Our target is a bacterial transferase hexapeptide repeat protein from Turicibacter, and the binder is a 77-residue minibinder.

Target sequence: MISYQNNLPQIDSTAFIAHNATLIGKVILSKESSVWYNAVLRADLNTICVGEQTNLQEAVCIHVTKEHPTLIKNRVTIGHGAILHGCTIEDDVLIGMGAIILDGAIIETGAMVGAGCVVPPNKKVPANHLALGNPMKIIRPLTESELKCNIENALLYVELSKEYQSQK
Starting binder sequence: QSLREKLEELLEQYAGEGPADFQMAQMAMMALFEEEVEENGLDDEESEEAQELVEEYDEMMEELFEYQRAALARMRR

The predicted pose of the binder on its target:
């Protein structure tokens, strides 16, 4: 936890933070959220908000601009090594490993962004749809199982974080 | 090699090896599904072939869920 300009991260008592994760400034972690190993959240120019039961996996990197906070809602999964910069991620979204989400982009409820996908500034991924590629394209609606996967993955990470907390 | 066979091989790697990475398996299964759709020209979701492929893929995704739940339960014992 690192203060910046008298702003210290505000962490819910149920949140899990890996010992080598770096949180700077105006960071808010909500109930049962988790931040995994080597993740970096730098909220110096604006706020980073992480909703309930959201997981930020290993080496996730998050920054902001003066104009754009990074707002992550509930039951979201941010996969290994993803980069979020000034974007909004709504409920039940899955962001695939290594994806890059740029300033002003909005990933709507229940959407999935595939591994390595690049979402350009101010682009929108519509609710319950799959986006793939660099630059991203909207591919199709998610299947019923994929929609369930988004939520189940978030809930699995809540359980996993409790296991990691109990081991010291 | 059919989509089902490819997906079954992926699940076997997952079940037999050690700590599971649910998102890696999920992303790999999705990638195989998208490849199959493209190779067979099944863009029309209303075709009987496309519907059967989706059902097969969804069944395998549900098996991945069941495996991951069981693996997490074993870690807690």
């Amino acid at each position: 936890m690192i203060s910046y300009q008298n702003n210290l991260p505000q962490i819910d008592s149920t949140a899990f933070i890996a010992h080598n994760a770096t949180l700077i400034g105006k960071v808010i972690l909500s109930k049962e959220s988790s931040v995994w190993y080597n993740a970096v959240l730098r909220a110096d120019l604006n706020t980073i908000c992480v909703g309930e039961q959201t997981n930020l996996q290993e080496a996730v990197c998050i920054h902001v601009t003066k104009e754009h906070p990074t707002l992550i809602k509930n039951r979201v999964t941010i996969g290994h090594g993803a980069i979020l910069h000034g974007c909004t991620i709504e409920d039940d979204v899955l962001i695939g490993m290594g994806a890059i989400i740029l300033d002003g982009a909005i990933i709507e409820t229940g959407a999935m962004v595939g591994a390595g996908c690049v979402v350009p500034p101010n682009k929108k991924v519509p609710a319950n749809h799959l986006a793939l590629g660099n630059p991203m394209k909207i591919i199709r609606p998610l299947t019923e199982s994929e929609l369930k996967c988004n939520i189940e993955n978030a809930l699995l990470y809540v359980e996993l974080s409790k296991e990691y907390q109990s081991q010291k | 090699q059919s989509l089902r066979e490819k997906l079954e091989e992926l699940l076997e790697q997952y079940a037999g090896e050690g700590p599971a990475d649910f998102q890696m398996a999920q992303m790999a299964m999705m990638a195989l599904f998208e490849e199959e759709v493209e190779e067979n020209g099944l863009d029309d979701e209303e075709s009987e072939e496309a519907q059967e492929l989706v059902e097969e893929y969804d069944e395998m995704m549900e098996e991945l869920f069941e495996y991951q739940r069981a693996a997490l339960a074993r870690m807690r014992r």

Every structure and every outcome I describe is a computational prediction; no experimental measurements were used.

We begin with the starting design as the working design, and with the binder's E34, on helix 2. The substitution is E34->G, and the affinity it confers is predicted to trail that of the working design by a wide margin. In the working design, E34 forms a salt bridge with the target's R140. Glycine has no side chain, so that charge pairing is gone, and the model can't place this residue reliably against the target. My inference is that the lost negative charge opposite an arginine accounts for much of the drop. The working design keeps E34.

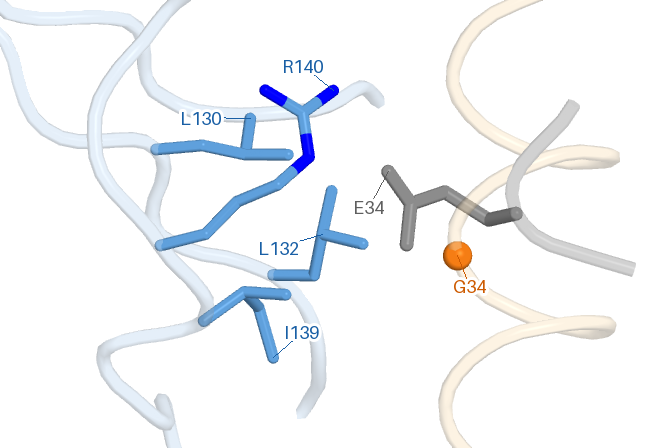
Close-up of E34->G, with the old side chain in gray, the new residue in orange, and the target's L130, L132, I139 and R140 in blue. These views use one predicted model apiece and draw its polar contacts as dashes; only those that persist from model to model count as bonds in the text.

On the same helix sits the binder's Q26, and here we try Q26->L. Predicted binding outlook: likely neutral. The glutamine rests against the target's C149. The leucine makes only light contact with L94, M112 and C149, and elsewhere the binder's F22 lets go of the target's L156. Leucine is greasier than glutamine, which may suit these neighbors enough to offset the looser fit, though that is only an inference. Q26 stays.

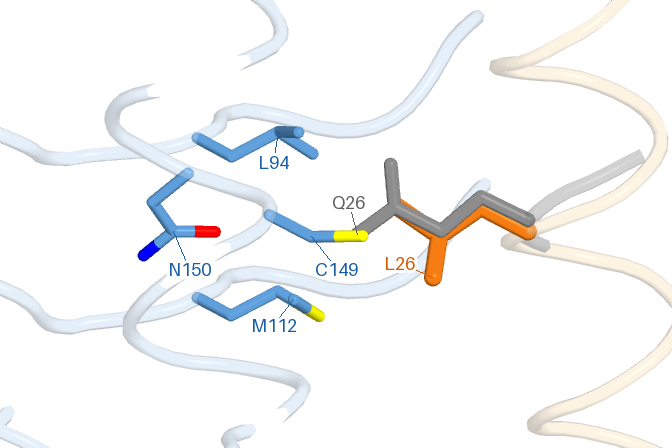
Close-up of Q26->L beside the target's L94, M112, C149 and N150.

Over to helix 3, and E62->I. Compared with the working design, this substitution is predicted to preserve affinity for the target, near enough. The binder's E62 has only loose contact with the target's S145 and K148, and the isoleucine has no lasting contact at all. The backbone hydrogen bond from the binder's D58 to S145 also disappears. Since the glutamate is doing so little in this model, losing it plausibly costs little. We don't carry the isoleucine forward.

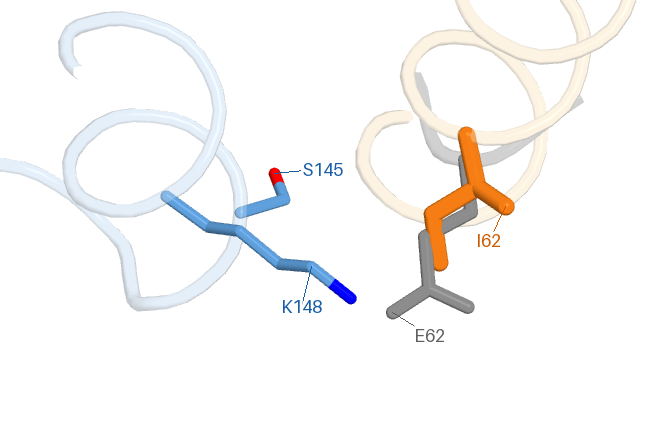
Close-up of E62->I near the target's S145 and K148.

Now consider R76->L, toward the end of helix 3, which by prediction tends to leave binding alone. The binder's R76 forms a salt bridge with the target's E159, and the leucine finds no stable partner. You might expect that to hurt. One possible reading is that this bridge earns little overall, because charged groups give up contact with water in order to pair. The arginine stays in the working design.

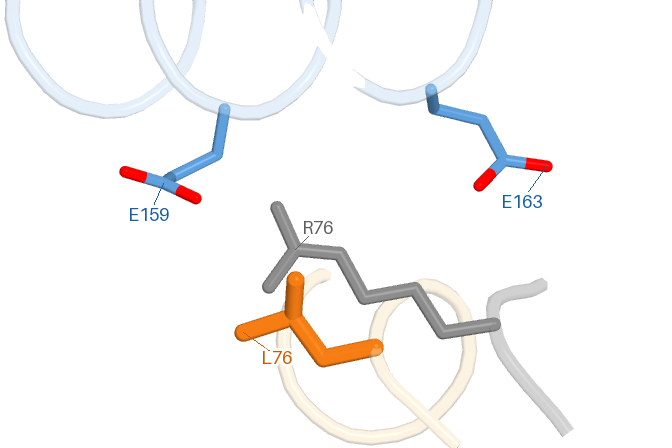
Close-up of R76->L with the target's E159 and E163.

Further back along helix 3 is the binder's M61, and the substitution is M61->Y. The affinity it confers is predicted to trail that of the working design. That is curious, because the tyrosine touches more: M61 sits against the target's S145, while Y61 reaches S145, E146 and C149. Other contacts appear too, from the binder's Q23 to the target's Q57, from E34 to L130, and from Q68 to N153. But F22 loses both N153 and L156, and D58 loses its backbone hydrogen bond to S145. Perhaps the bulkier ring shifts the binder and costs it those contacts. M61 remains.

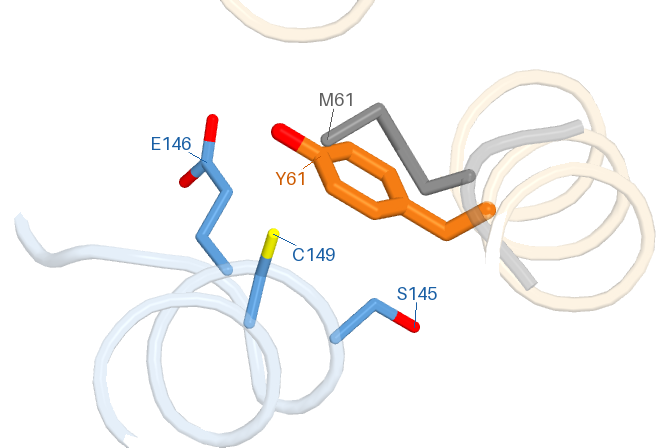
Close-up of M61->Y against the target's S145, E146 and C149.

Near the binder's end, on helix 3, we try M75->K. Predicted binding outlook: likely negative. The methionine lies against the target's E163. A lysine there could in principle pair with that acid, yet in the model it settles on nothing. F22, far away on helix 2, also loses N153 and L156, while Q23 gains a hydrogen bond to the target's Q57. The likely lesson is that a possible charge pair is no substitute for the contact methionine already makes. M75 stays.

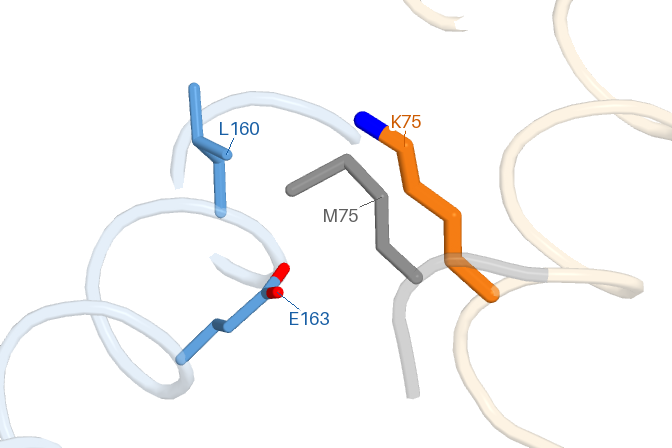
Close-up of M75->K with the target's L160 and E163.

Back to the binder's E34, this time with the largest side chain available: E34->W. Compared with the working design, it is predicted to reduce affinity for the target. The salt bridge to the target's R140 is lost again, and again the model gives no dependable placement for the new residue. Tryptophan brings plenty of surface but no negative charge, and the charge seems to be what this spot misses. The glutamate stays.

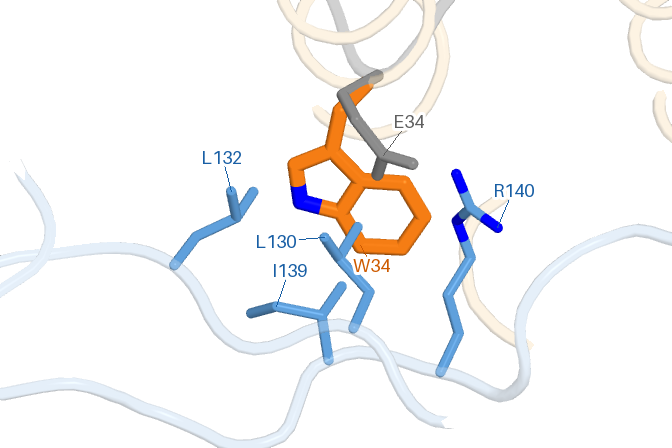
Close-up of E34->W near the target's L130, L132, I139 and R140.

Next is the binder's Q23, on helix 2, and the substitution Q23->G. Consider it carefully, because it is predicted to improve binding, and by a large margin. The glutamine lies against the target's M97. The glycine gives that up, but its backbone now hydrogen-bonds to the target's N153. Around it, Q26 gains a hydrogen bond to N150, M27 meets G114 and M30 meets L132. There are losses as well: F22 leaves N153, D58 no longer rests against S145, and R69 drops its salt bridge with E152. Glycine usually loosens a helix, so this isn't an obvious win; my inference is that removing the side chain lets helix 2 settle closer. The working design now carries G23.

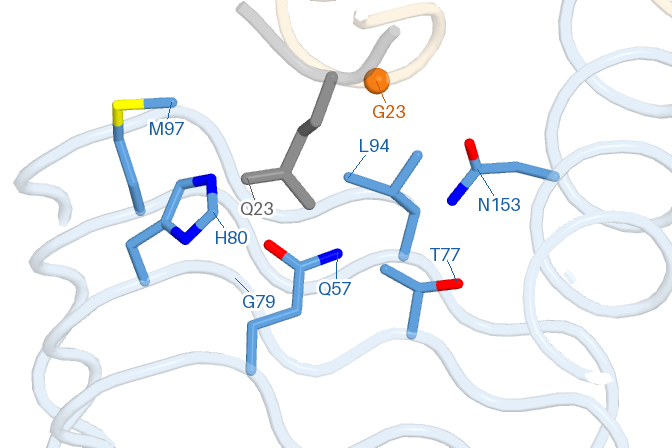
Close-up of Q23->G, with the target's M97 and N153 among the residues drawn.

With G23 in place, we turn to the binder's L64 on helix 3, and L64->Q. The affinity it confers is predicted to fall far short of the working design's. L64 nestles against the target's C149, and the glutamine keeps no steady contact. The binder's Q68 also loses its hold on C149, including a hydrogen bond to that residue's backbone, and M61 leaves E146, although D58 and M61 both pick up S145. A polar side chain probably fits poorly where a greasy one was nestled. L64 stays.

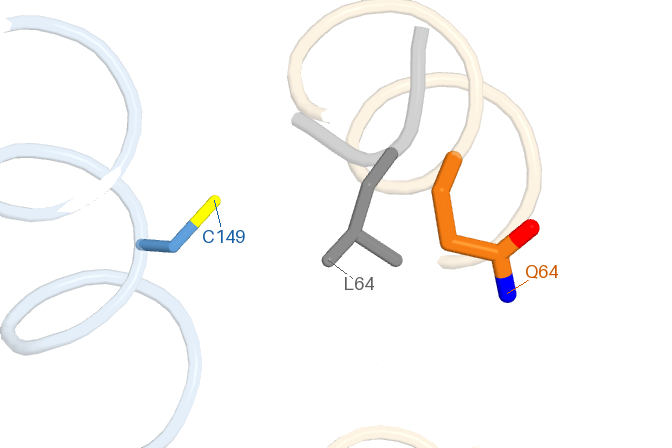
Close-up of L64->Q beside the target's C149.

Now Q26 again, with Q26->D. Predicted binding outlook: likely strongly negative. In the current working design, this glutamine hydrogen-bonds to the backbone of the target's E146 and to N150. The aspartate makes neither bond and simply rests against C149. Q68 loses its contacts with C149 and E152, while R69 regains its salt bridge with E152. The shorter, charged side chain seems to pay for its charge without finding a partner for it. The glutamine is kept.

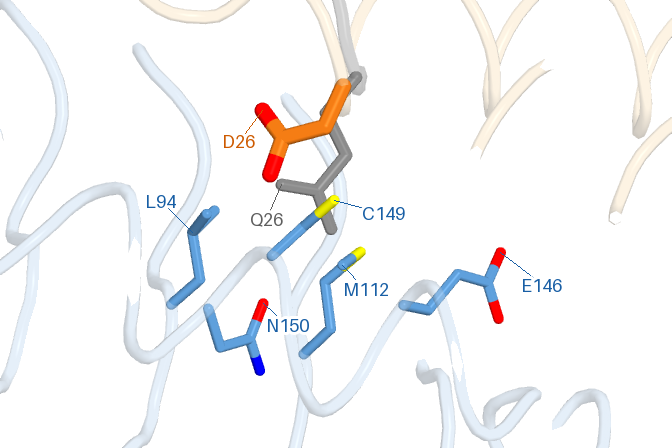
Close-up of Q26->D with the target's L94, M112, E146, C149 and N150.

We also revisit the binder's E62, with E62->V. Compared with the working design, this is predicted to reduce affinity for the target. Notice what has changed since the isoleucine trial: with G23 present, E62 hydrogen-bonds to the target's S145 and forms a salt bridge with K148. Valine can do neither, and only grazes S145. So the glutamate plausibly matters more here because it now has real partners to lose. E62 stays.

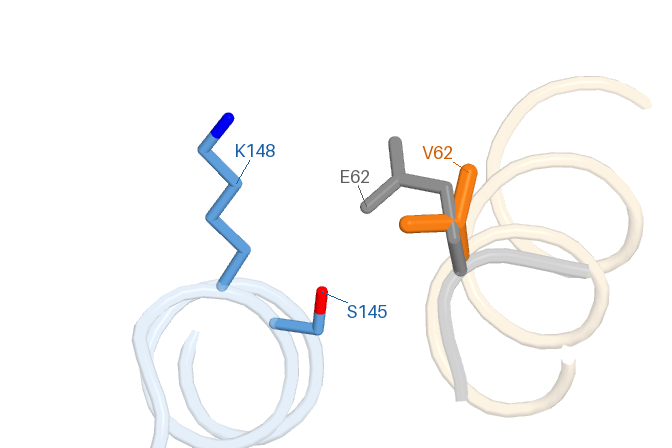
Close-up of E62->V near the target's S145 and K148.

A third look at the binder's E34, now reversing its charge: E34->K. Consider this one, which by prediction tends to worsen binding. The glutamate pairs with the target's R140 and lies along L130 and L132. The lysine keeps only L132, and nearby M27 loses A115 while M30 loses L132. A positive charge close to an arginine should be repelled, which fits the result. E34 holds its place.

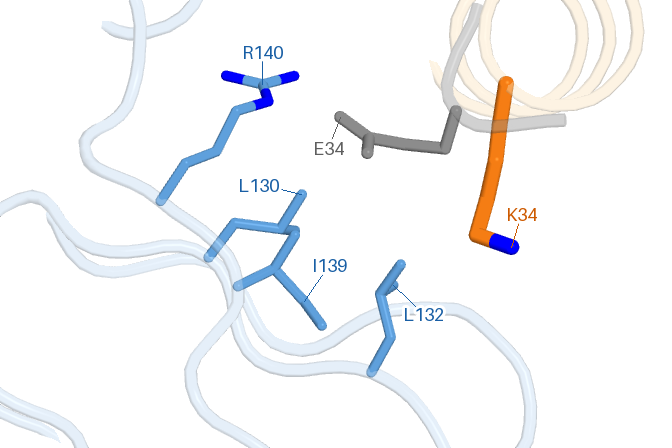
Close-up of E34->K with the target's L130, L132, I139 and R140.

On helix 3, the binder's Q68 faces several target residues at once, and we try Q68->M. The affinity it confers is predicted to exceed that of the working design, a plain gain though not a huge one. The glutamine hydrogen-bonds to the backbone of the target's C149 and touches C149, E152 and L156. The methionine gives up the hydrogen bond, keeps all three neighbors and adds N153, while M61 gains S145. Presumably a flexible, greasy side chain covers this mixed surface better. The working design now carries G23 and M68.

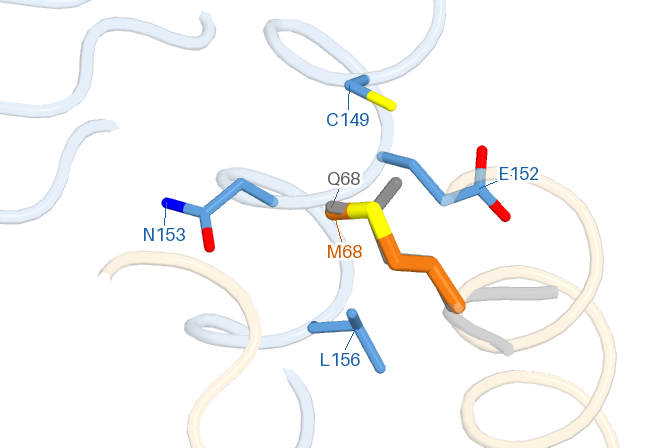
Close-up of Q68->M against the target's C149, E152, N153 and L156.

One turn back along the helix is the binder's F65, and the substitution is F65->L. Predicted binding outlook: likely neutral. The phenylalanine covers the target's K148 and E152; the leucine covers both and also reaches C149. R69 picks up E152, including a salt bridge, but D58 loses its backbone and side-chain hydrogen bonds to S145's backbone and side chain, and M61 leaves S145. Both residues are greasy, so the swap may simply preserve the surface that counts. F65 stays.

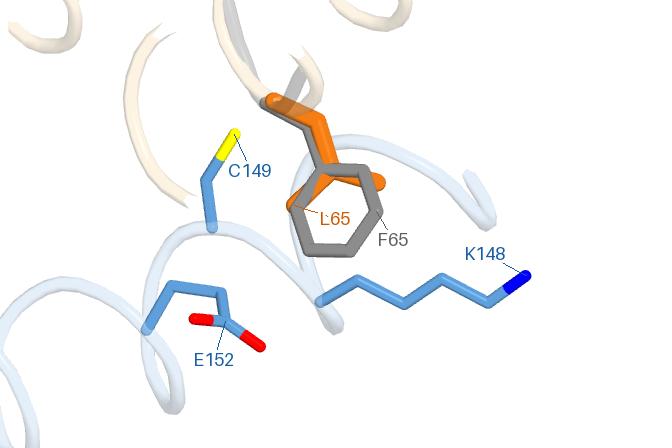
Close-up of F65->L with the target's K148, C149 and E152.

What about a longer acid at the binder's D58, with D58->E? Compared with the working design, it is predicted to preserve affinity for the target. The side chain still hydrogen-bonds to the target's T143 and S145, though the bond made by the binder's own backbone is gone. The glutamate also brings its charge close to the target's E144, M61 loses S145 and C149, and E62 loses its bridge to K148. Keeping an acid that can still bond to T143 and S145 may be what holds this level. We keep D58.

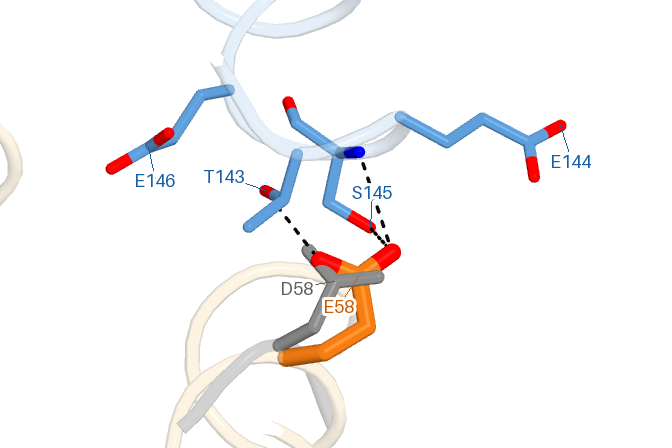
Close-up of D58->E near the target's T143, E144, S145 and E146.

Now consider V54->A, at the near end of helix 3, which by prediction tends to leave binding alone. The binder's V54 just brushes the target's T143, and the alanine doesn't reach it. M61 also loses S145. Trimming a side chain that contributes so little contact would be expected to cost little. V54 stays.

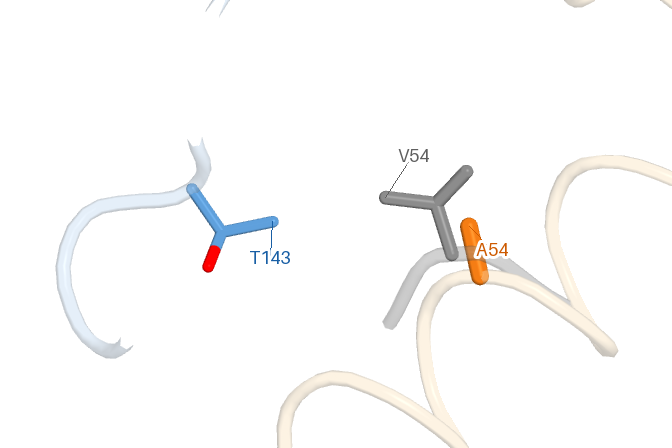
Close-up of V54->A beside the target's T143.

And on helix 2 we have A31->E. The affinity it confers is predicted to equal that of the working design, or close to it. The alanine has no steady contact with the target; the glutamate makes slight contact with A115, and E34 now also lies against R140. A residue at the margin of the interface probably has little leverage either way. A31 stays.

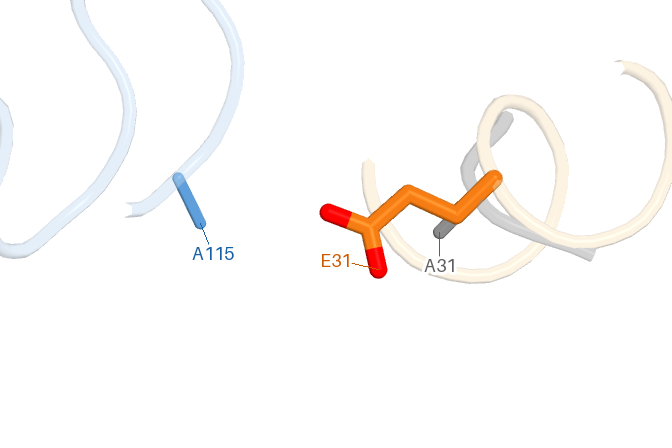
Close-up of A31->E near the target's A115.

So the best design overall is the start plus two substitutions, Q23->G and Q68->M, and it is predicted to bind far better than the start.

Final binder sequence: QSLREKLEELLEQYAGEGPADFGMAQMAMMALFEEEVEENGLDDEESEEAQELVEEYDEMMEELFEYMRAALARMRR

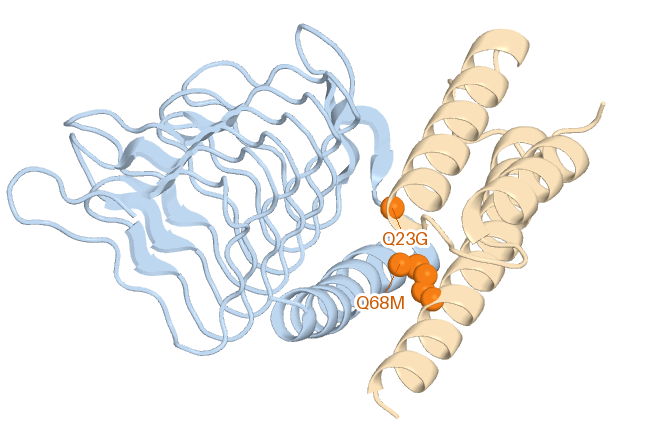
The whole final complex, with the target in pale blue, the binder in pale orange, and the side chains that differ from the start as orange spheres.

What does this target want from a binder? On helix 2, the predictions favor a negative charge at position 34, facing the target's R140: glycine, tryptophan and lysine all fare worse there. They favor glycine at 23, the only replacement tried. At 26, glutamine is the safe choice; leucine looks neutral before G23 arrives, and aspartate looks poor after it.

On helix 3, they favor greasy side chains toward the target's C149 and its neighbors: leucine at 64, methionine at 68, and either phenylalanine or leucine at 65. Methionine is also preferred to tyrosine at 61 and to lysine at 75. An acid suits 58, where aspartate and glutamate look equivalent. Glutamate at 62 seems worth keeping once it engages S145 and K148, though its value depends on the rest of the design.

Positions 31, 54 and 76 look tolerant of the single changes tried. F22, M27, M30, F33, Y57 and L72 also touch the target in the final model, but none was varied, so their importance is untested.

What to avoid, then, is losing or reversing the charge opposite R140, putting glutamine at 64, and adding a charge that finds no partner. And don't just count contacts: the tyrosine at 61 gains several and is still predicted to bind less well.